# Designing a minibinder for SixA

The target is phosphohistidine phosphatase SixA from an Elusimicrobiota bacterium.

Target sequence: MQVLIVRHAAAGDRAEWSKKGKPDEIRPLTQKGRDKWRQAAKGLCALVDKIDVIVSSPLARAIETADILHKRFPSAKLEKLEALRPGGEAAPVFARLGEADGPAVVAFVGHEPDLSALLARMLTGEPDSFADLRKGSTALVEFEAAPKPGRGVLRWLLQPSQLRRMA

Starting binder: MSEELRRLVEEFAEQVAGASESNALEVIEAGSRLITKILRARGIPALRRIMEETVRAGTQDAPDPALGELLAEWSIATVQRRLRRDQ

Structure prediction before any mutation:
């Protein structure tokens, strides 16, 4: 099983958005964030043959990131998972991963610092983060057997500028 | 450090030294598998030291120094960003 861990693309300034009195959950990507992520997602096509399911945080910026990714992998199913919200628990994420078929490619779209802790759990079984994911970064983790904490092997972690160079 | 891990570190240093545009992804994947092994065997503080030293040694005679530095940055930047935040 292969797992892609995607941090959502660049969103609008949080402080400016808050001044408008609008909920953070609907704060959108910037145009520049969308454009850069489109190029990075094109670069992902050189690294990944398929995505079977894209599982997103329900926040707008994560959904927009997942939708752009889906345009490059249109056969992928789109799903939402509440556990991918900021502050969500890792156990439901591993439960969802365990429901997938063994040869599946699953993408998770979410937020920092939760995603770097999830990546650490996949590699070591513990949440102590060893790396940060920039907005639009992607990591590929491979599981030879059951997708359980501590059983994943990091294949690569690429920043958005590096992904764009693959396009 | 185990004999297996030492061999992988030496092998990765050689891959970095021989890195080119045509095999850059292969070198990145080797570094990423090594990150996983170092984390499990030694933990986060050792990861930074081992990866930085291994990549530095491998890039001294790289055929394309700019490409060698880019590949080192990809592997090291992953480690360095986290350690910088923890300081």
């Amino acid at each position: 099983m292969q797992v892609l861990i995607v941090r959502h693309a660049a969103a609008g300034d949080r402080a400016e958005w808050s001044k408008k009195g609008k909920p953070d959950e609907i704060r959108p990507l910037t145009q520049k964030g969308r454009d850069k992520w489109r190029q990075a997602a094109k670069g992902l096509c050189a690294l990944v043959d398929k995505i079977d399911v894209i599982v997103s945080s329900p926040l707008a910026r994560a959904i927009e990131t997942a939708d752009i990714l889906h345009k490059r992998f249109p056969s992928a199913k789109l799903e939402k998972l509440e556990a991918l919200r900021p502050g969500g628990e890792a156990a439901p994420v591993f439960a969802r991963l365990g429901e997938a078929d063994g040869p599946a490619v699953v993408a998770f779209v979410g937020h920092e610092p939760d995603l770097s802790a999830l990546l650490a759990r996949m590699l070591t079984g513990e949440p102590d983060s060893f790396a940060d994911l920039r907005k639009g970064s992607t990591a590929l983790v491979e599981f030879e057997a059951a997708p359980k904490p501590g059983r994943g092997v990091l294949r690569w972690l690429l920043q958005p500028s590096q992904l764009r160079r693959m396009a | 450090m185990s004999e297996e891990l030492r061999r992988l570190v030496e092998e990765f240093a050689e891959q970095v030294a021989g890195a080119s545009e045509s095999n850059a992804l292969e070198v990145i994947e080797a570094g990423s598998r090594l990150i996983t092994k170092i984390l499990r065997a030694r933990g986060i503080p050792a990861l930074r030291r081992i990866m930085e030293e291994t990549v530095r040694a491998g890039t001294q005679d790289a055929p394309d120094p700019a490409l060698g530095e880019l590949l080192a940055e990809w592997s090291i930047a992953t480690v360095q960003r986290r350690l910088r935040r923890d300081q």

Every structure and every change in binding described here is computed, not measured.

## I28F

Does binding get worse or better with the I28F mutant? Worse, the prediction says. In the binder's second helix, I28 rests against target W156 and L158. Phenylalanine keeps L158 but trades W156 for M166, and the binder shifts, with its R82 leaving target S129 and A131. The ring probably fits this spot less well, so the starting design remains the current lead.

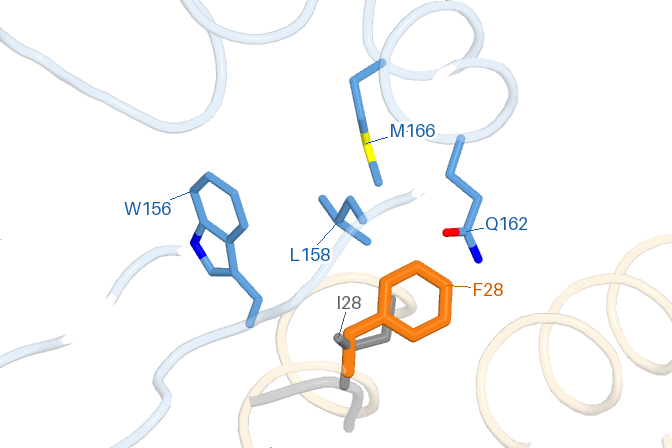
I28F near target W156, L158, Q162 and M166, with the old side chain gray, the new one orange and target residues blue. Each close-up shows one of several predicted models, with close polar atoms joined by dashes; a bond that most other predictions lack is treated as absent in the text.

## L47N+R81A

Would L47N+R81A be a gain or a loss for binding? A large predicted loss, and neither edit is kept. Binder L47, in the third helix, lies against target F130, while loop residue R81 sits near the like-charged target R134. The mutant cannot be placed reliably. Polar asparagine may suit the aromatic ring poorly, but the two edits' effects cannot be separated.

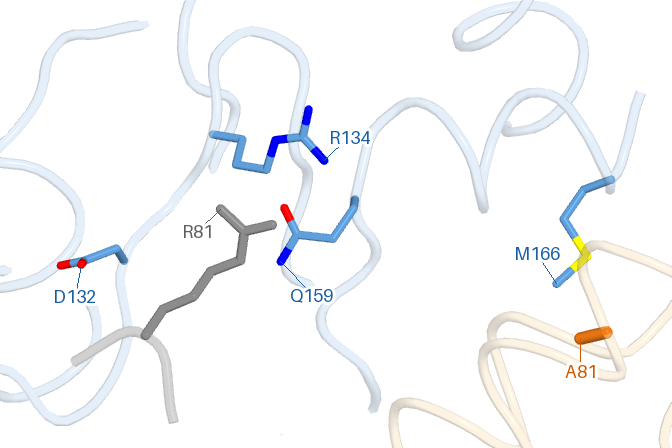
R81A laid onto the earlier design's pose, with target D132, R134, Q159 and M166.

## I35K

How does I35K affect recognition of the target? Recognition is predicted to suffer, so isoleucine stays. From the second helix, binder I35 makes a hydrophobic contact with target F130, whereas lysine finds no lasting partner. A charged side chain seems a poor cover for this ring.

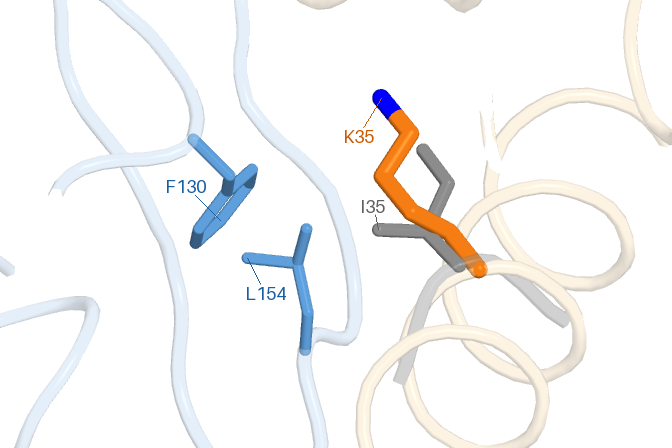
I35K beside target F130 and L154.

## D86G

Does D86G reduce binding? No, modelled binding holds. D86, in the binder's terminal loop, only grazes target S129. Glycine gives that up, and binder R82 loses touch with target S129 and A131, suggesting that these contacts matter little. With no gain, the current lead stands.

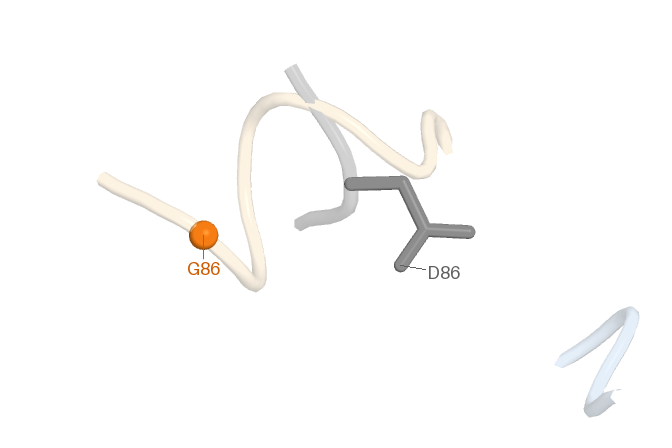
D86G, with the old binder laid onto the new pose and no target residue close enough to draw.

## R82A

How would you describe the impact of R82A on binding? Negligible, by prediction, and the edit is not adopted. Binder loop residue R82 lies along target S129, F130 and A131 and hydrogen-bonds to the S129 backbone. Alanine instead makes a backbone-to-backbone bond with F130, while binder W74 gains one to the backbone of target L157. Such rearrangements may offset the missing side chain.

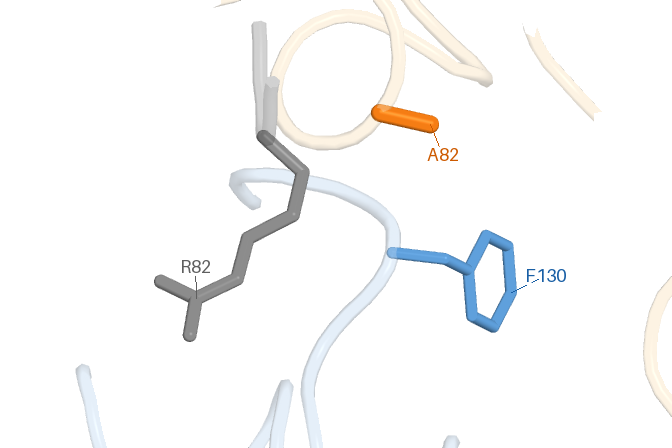
R82A next to target F130, with the old binder laid onto the new pose.

## L39W

Does the L39W mutant retain less affinity than the current lead? Yes, it is predicted to retain far less, so leucine stays. Binder L39, in the second helix, nestles against target T124 and F130. Tryptophan keeps both and adds A120 and L123, while binder R82 slips off target S129 and A131. Touching more residues need not mean fitting better: the bulky ring probably crowds a site sized for leucine.

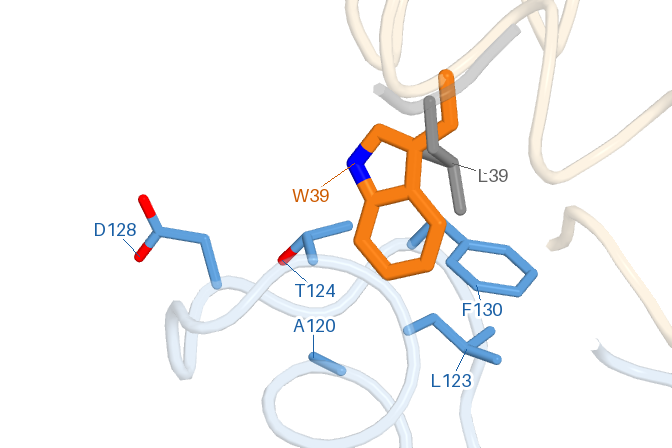
L39W among target A120, L123, T124, D128 and F130.

## L25A

Is binding better or worse with L25A? It is expected to be worse, and the edit is dropped. Binder L25, early in the second helix, meets the target's own L47. Alanine falls short of it, and binder I28 also loses target L158. The leucine appears to hold this hydrophobic end of the interface together.

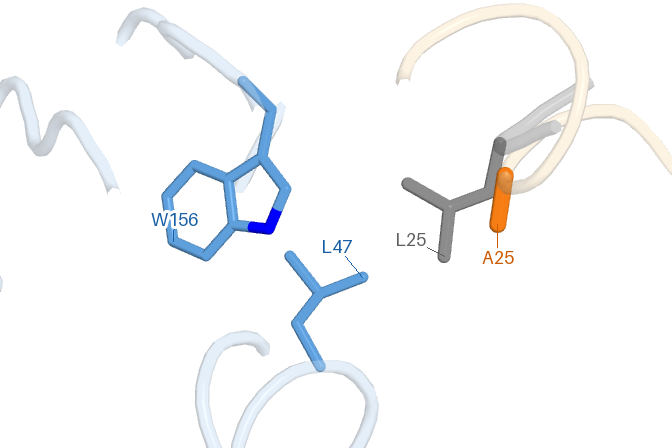
L25A near target L47 and W156.

## R40K

Would R40K be a gain or a loss? Neither one in the model, so arginine stays. Binder R40, in the second helix, hydrogen-bonds to the backbone of target L123, G150 and G152. Lysine reaches only G150. A long, positive hydrogen-bond donor may be enough here without arginine's full network.

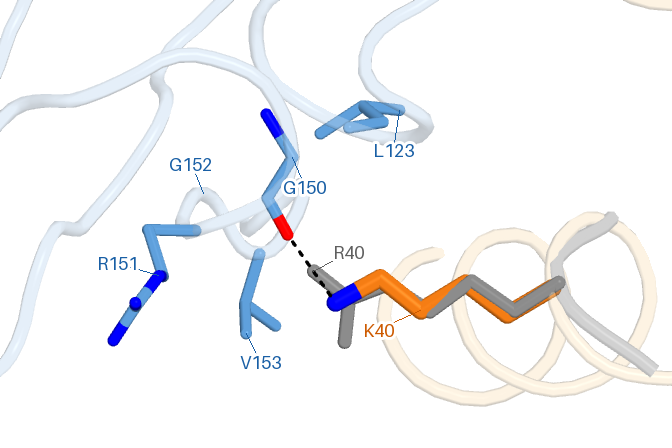
R40K with target L123, G150, R151, G152 and V153.

## P63K

What does P63K do to recognition of the target? Predicted recognition improves, and this mutant becomes the current lead. Position 63 lies in a binder loop, where neither proline nor lysine keeps up any contact with the target. The contacts therefore do not explain the gain, which might come from the loop's shape or charge.

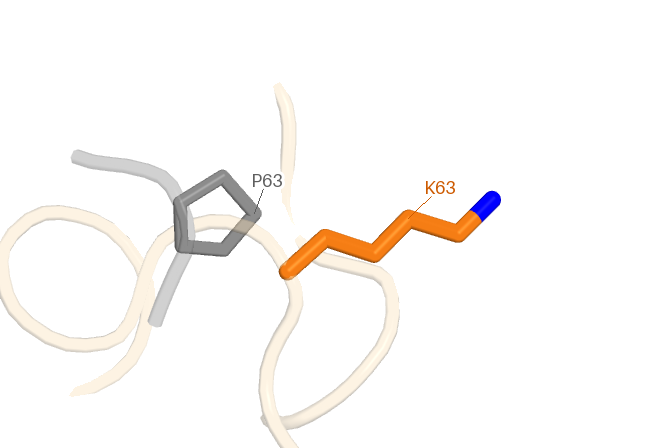
P63K, with no target residue close enough to draw.

## S32W+I44N

Does S32W+I44N reduce binding? Yes, predicted binding falls sharply, and both edits are discarded. Binder S32, in the second helix, sits against target strand residues L154 and R155 and hydrogen-bonds to the R155 backbone. Binder I44, in the third helix, leans on target D128 and F130. The mutant has no dependable bound arrangement. Crowding at the strand, a polar group beside F130, or both could be responsible.

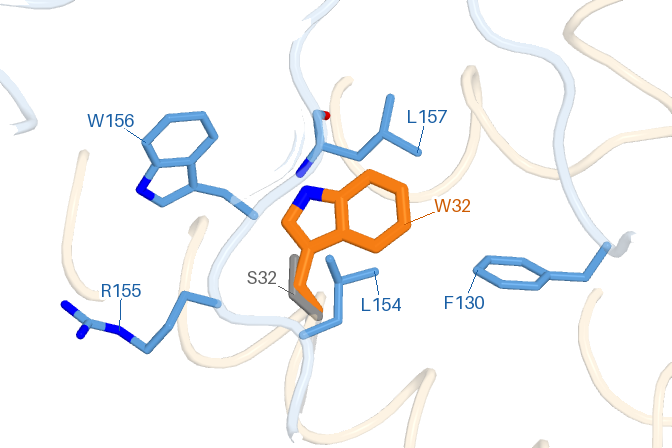
S32W with target F130, L154, R155, W156 and L157.

## R85Q

What is the impact of R85Q on binding? The computed effect is negligible, and the current lead is unchanged. R85, in the binder's terminal loop, forms a salt bridge with target D132, while neutral glutamine makes no persistent contact. A charge pair on a presumably mobile tail seems to be worth little.

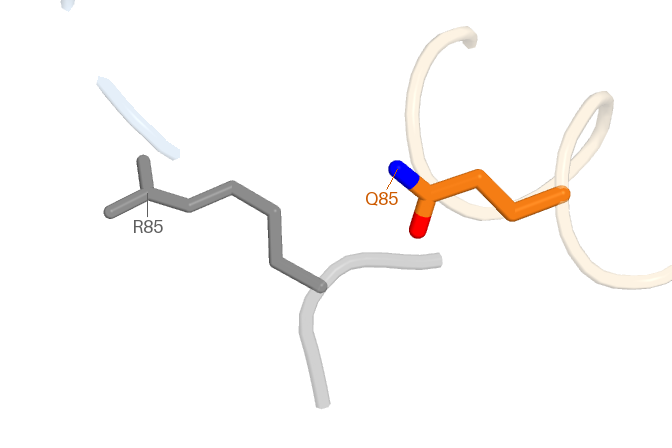
R85Q, with the old binder laid onto the new pose and no target residue near enough to show.

## S32R

Does the S32R mutant retain less affinity than the current lead? Yes, much less is predicted, so serine stays. Arginine replaces the small binder residue that fits against target L154 and R155 and bonds to the latter's backbone, and no trustworthy complex emerges. Its charge may repel R155, but size is the likelier common thread, since the tryptophan-containing mutant fares similarly.

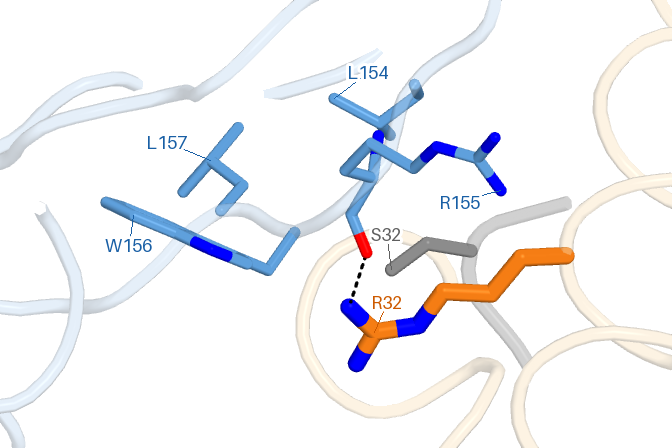
S32R beside target L154, R155, W156 and L157.

## A77E

Does binding get worse or better with A77E? Better, in the prediction, and it joins P63K in the current lead. Binder A77, in the fourth helix, only brushes target Q159. Glutamate forms a salt bridge with target R134, which plausibly drives the gain. Nearby, binder W74 exchanges contacts with target Q162 and R165 for a hydrogen bond to the L157 backbone.

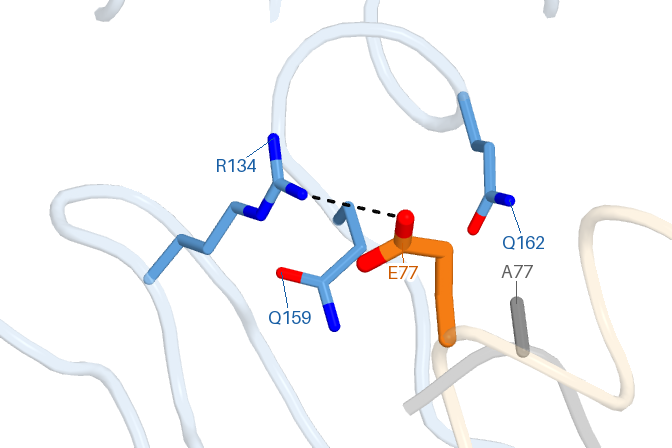
A77E with target R134, Q159 and Q162.

## R81Y+D86E

Would R81Y+D86E be a gain or a loss? A predicted gain, and both edits enter the current lead. Beforehand, binder loop residue R81 touches target S129 and forms a salt bridge with D132, while binder D86 skims target R14. Neither replacement holds a contact, and binder R82 loses a hydrogen bond to D132. The contacts do not account for the improvement, and neither edit can be credited alone.

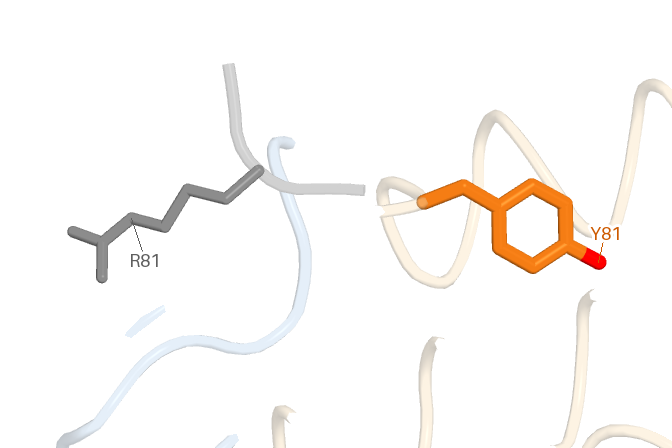
R81Y, with the old binder laid onto the new pose and no target residue within drawing range.

## L47V+L70F

How does L47V+L70F affect recognition? It looks essentially the same in the model, so neither edit is carried forward. At binder position 47, the shorter valine loses target F130. In the fourth helix, F70 keeps leucine's contact with target R165 and adds Q162, to which binder E77 now hydrogen-bonds. A loss and a gain may cancel, or both edits may be mild.

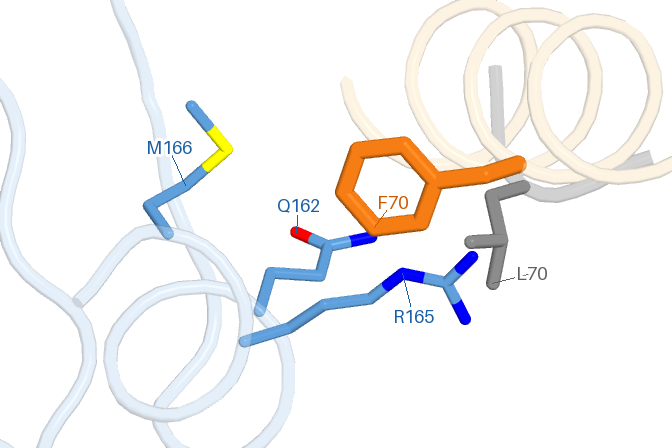
L70F near target Q162, R165 and M166.

## R33A

Does R33A reduce binding? Yes, by prediction it does, and arginine stays. In the current lead, binder R33 in the second helix lies near the like-charged target R155, whereas alanine just grazes target V153 and L154. Removing a repulsion ought to help, so these contacts do not explain the loss. R33 pairs with target E142 in the starting design, and some attraction may persist.

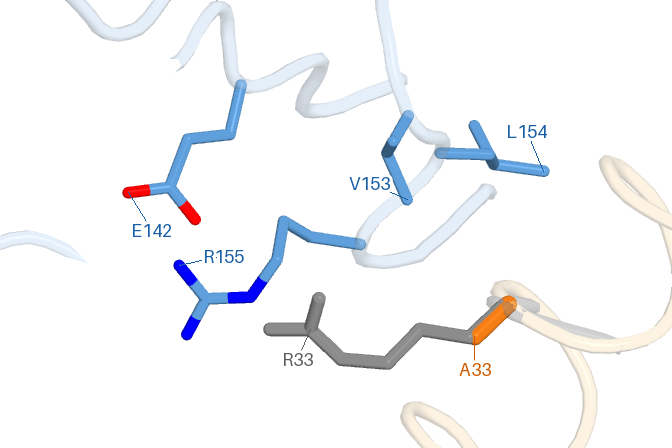
R33A with target E142, V153, L154 and R155.

## E77A

How would you describe the impact of E77A on binding? Strongly negative, the prediction indicates, so glutamate stays. Binder E77 forms a salt bridge with target R134 and rests against Q159. Alanine loses the bridge and keeps only a glancing touch on Q159, while binder T36 loses target V153. This reversal supports the inference that the charge pair matters.

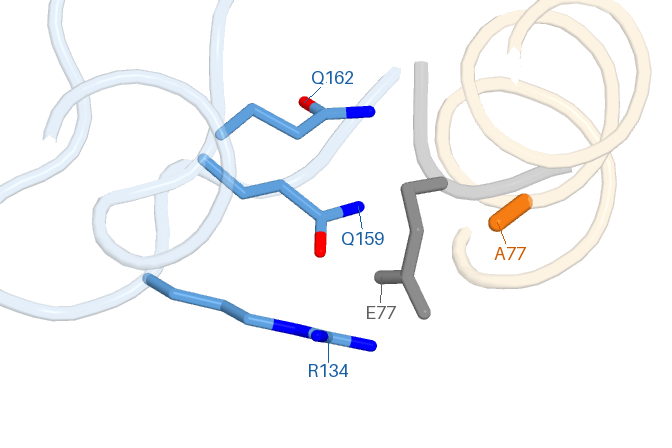
E77A beside target R134, Q159 and Q162.

## The best design

The best design carries P63K+A77E+R81Y+D86E. It is predicted to bind far better than the starting design, with a confidently modelled interface.

Final binder: MSEELRRLVEEFAEQVAGASESNALEVIEAGSRLITKILRARGIPALRRIMEETVRAGTQDAKDPALGELLAEWSIETVQYRLRREQ

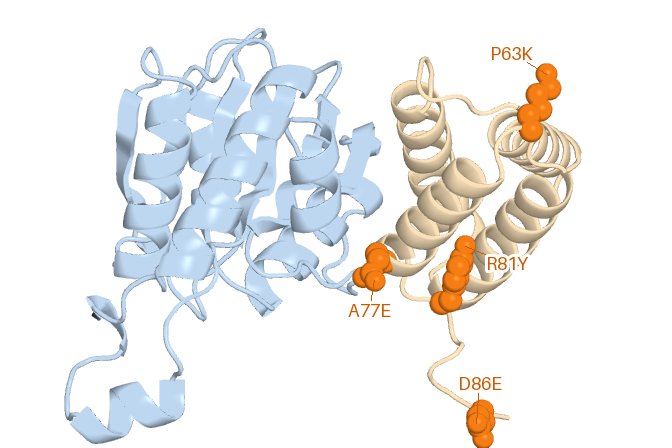
The final complex, with the target pale blue, the binder pale orange and the side chains that differ from the start as orange spheres.

## What SixA wants from a binder

The predictions favor medium-sized aliphatic side chains at the hydrophobic sites: binder L25 against target L47, binder I28 against target L158, and binder I35 and L39 around target F130. Binder I44 and L47 also cover F130, though neither is tested alone.

Along the target strand at L154 and R155, they favor a small hydrogen-bonding residue at binder position 32 and arginine over alanine at 33. Binder position 40 accepts arginine or lysine as a donor to the target backbone. The best-supported addition is glutamate at binder position 77, opposite target R134. Lysine at 63 and the Y81 and E86 pair are also favored, for reasons the contacts leave open, while the side chains at 82 and 85 appear replaceable.

On the binder, the predictions argue against large rings at 28 and 39, bulk at 32, lysine at 35, and trimming 25, 33 or 77 to alanine.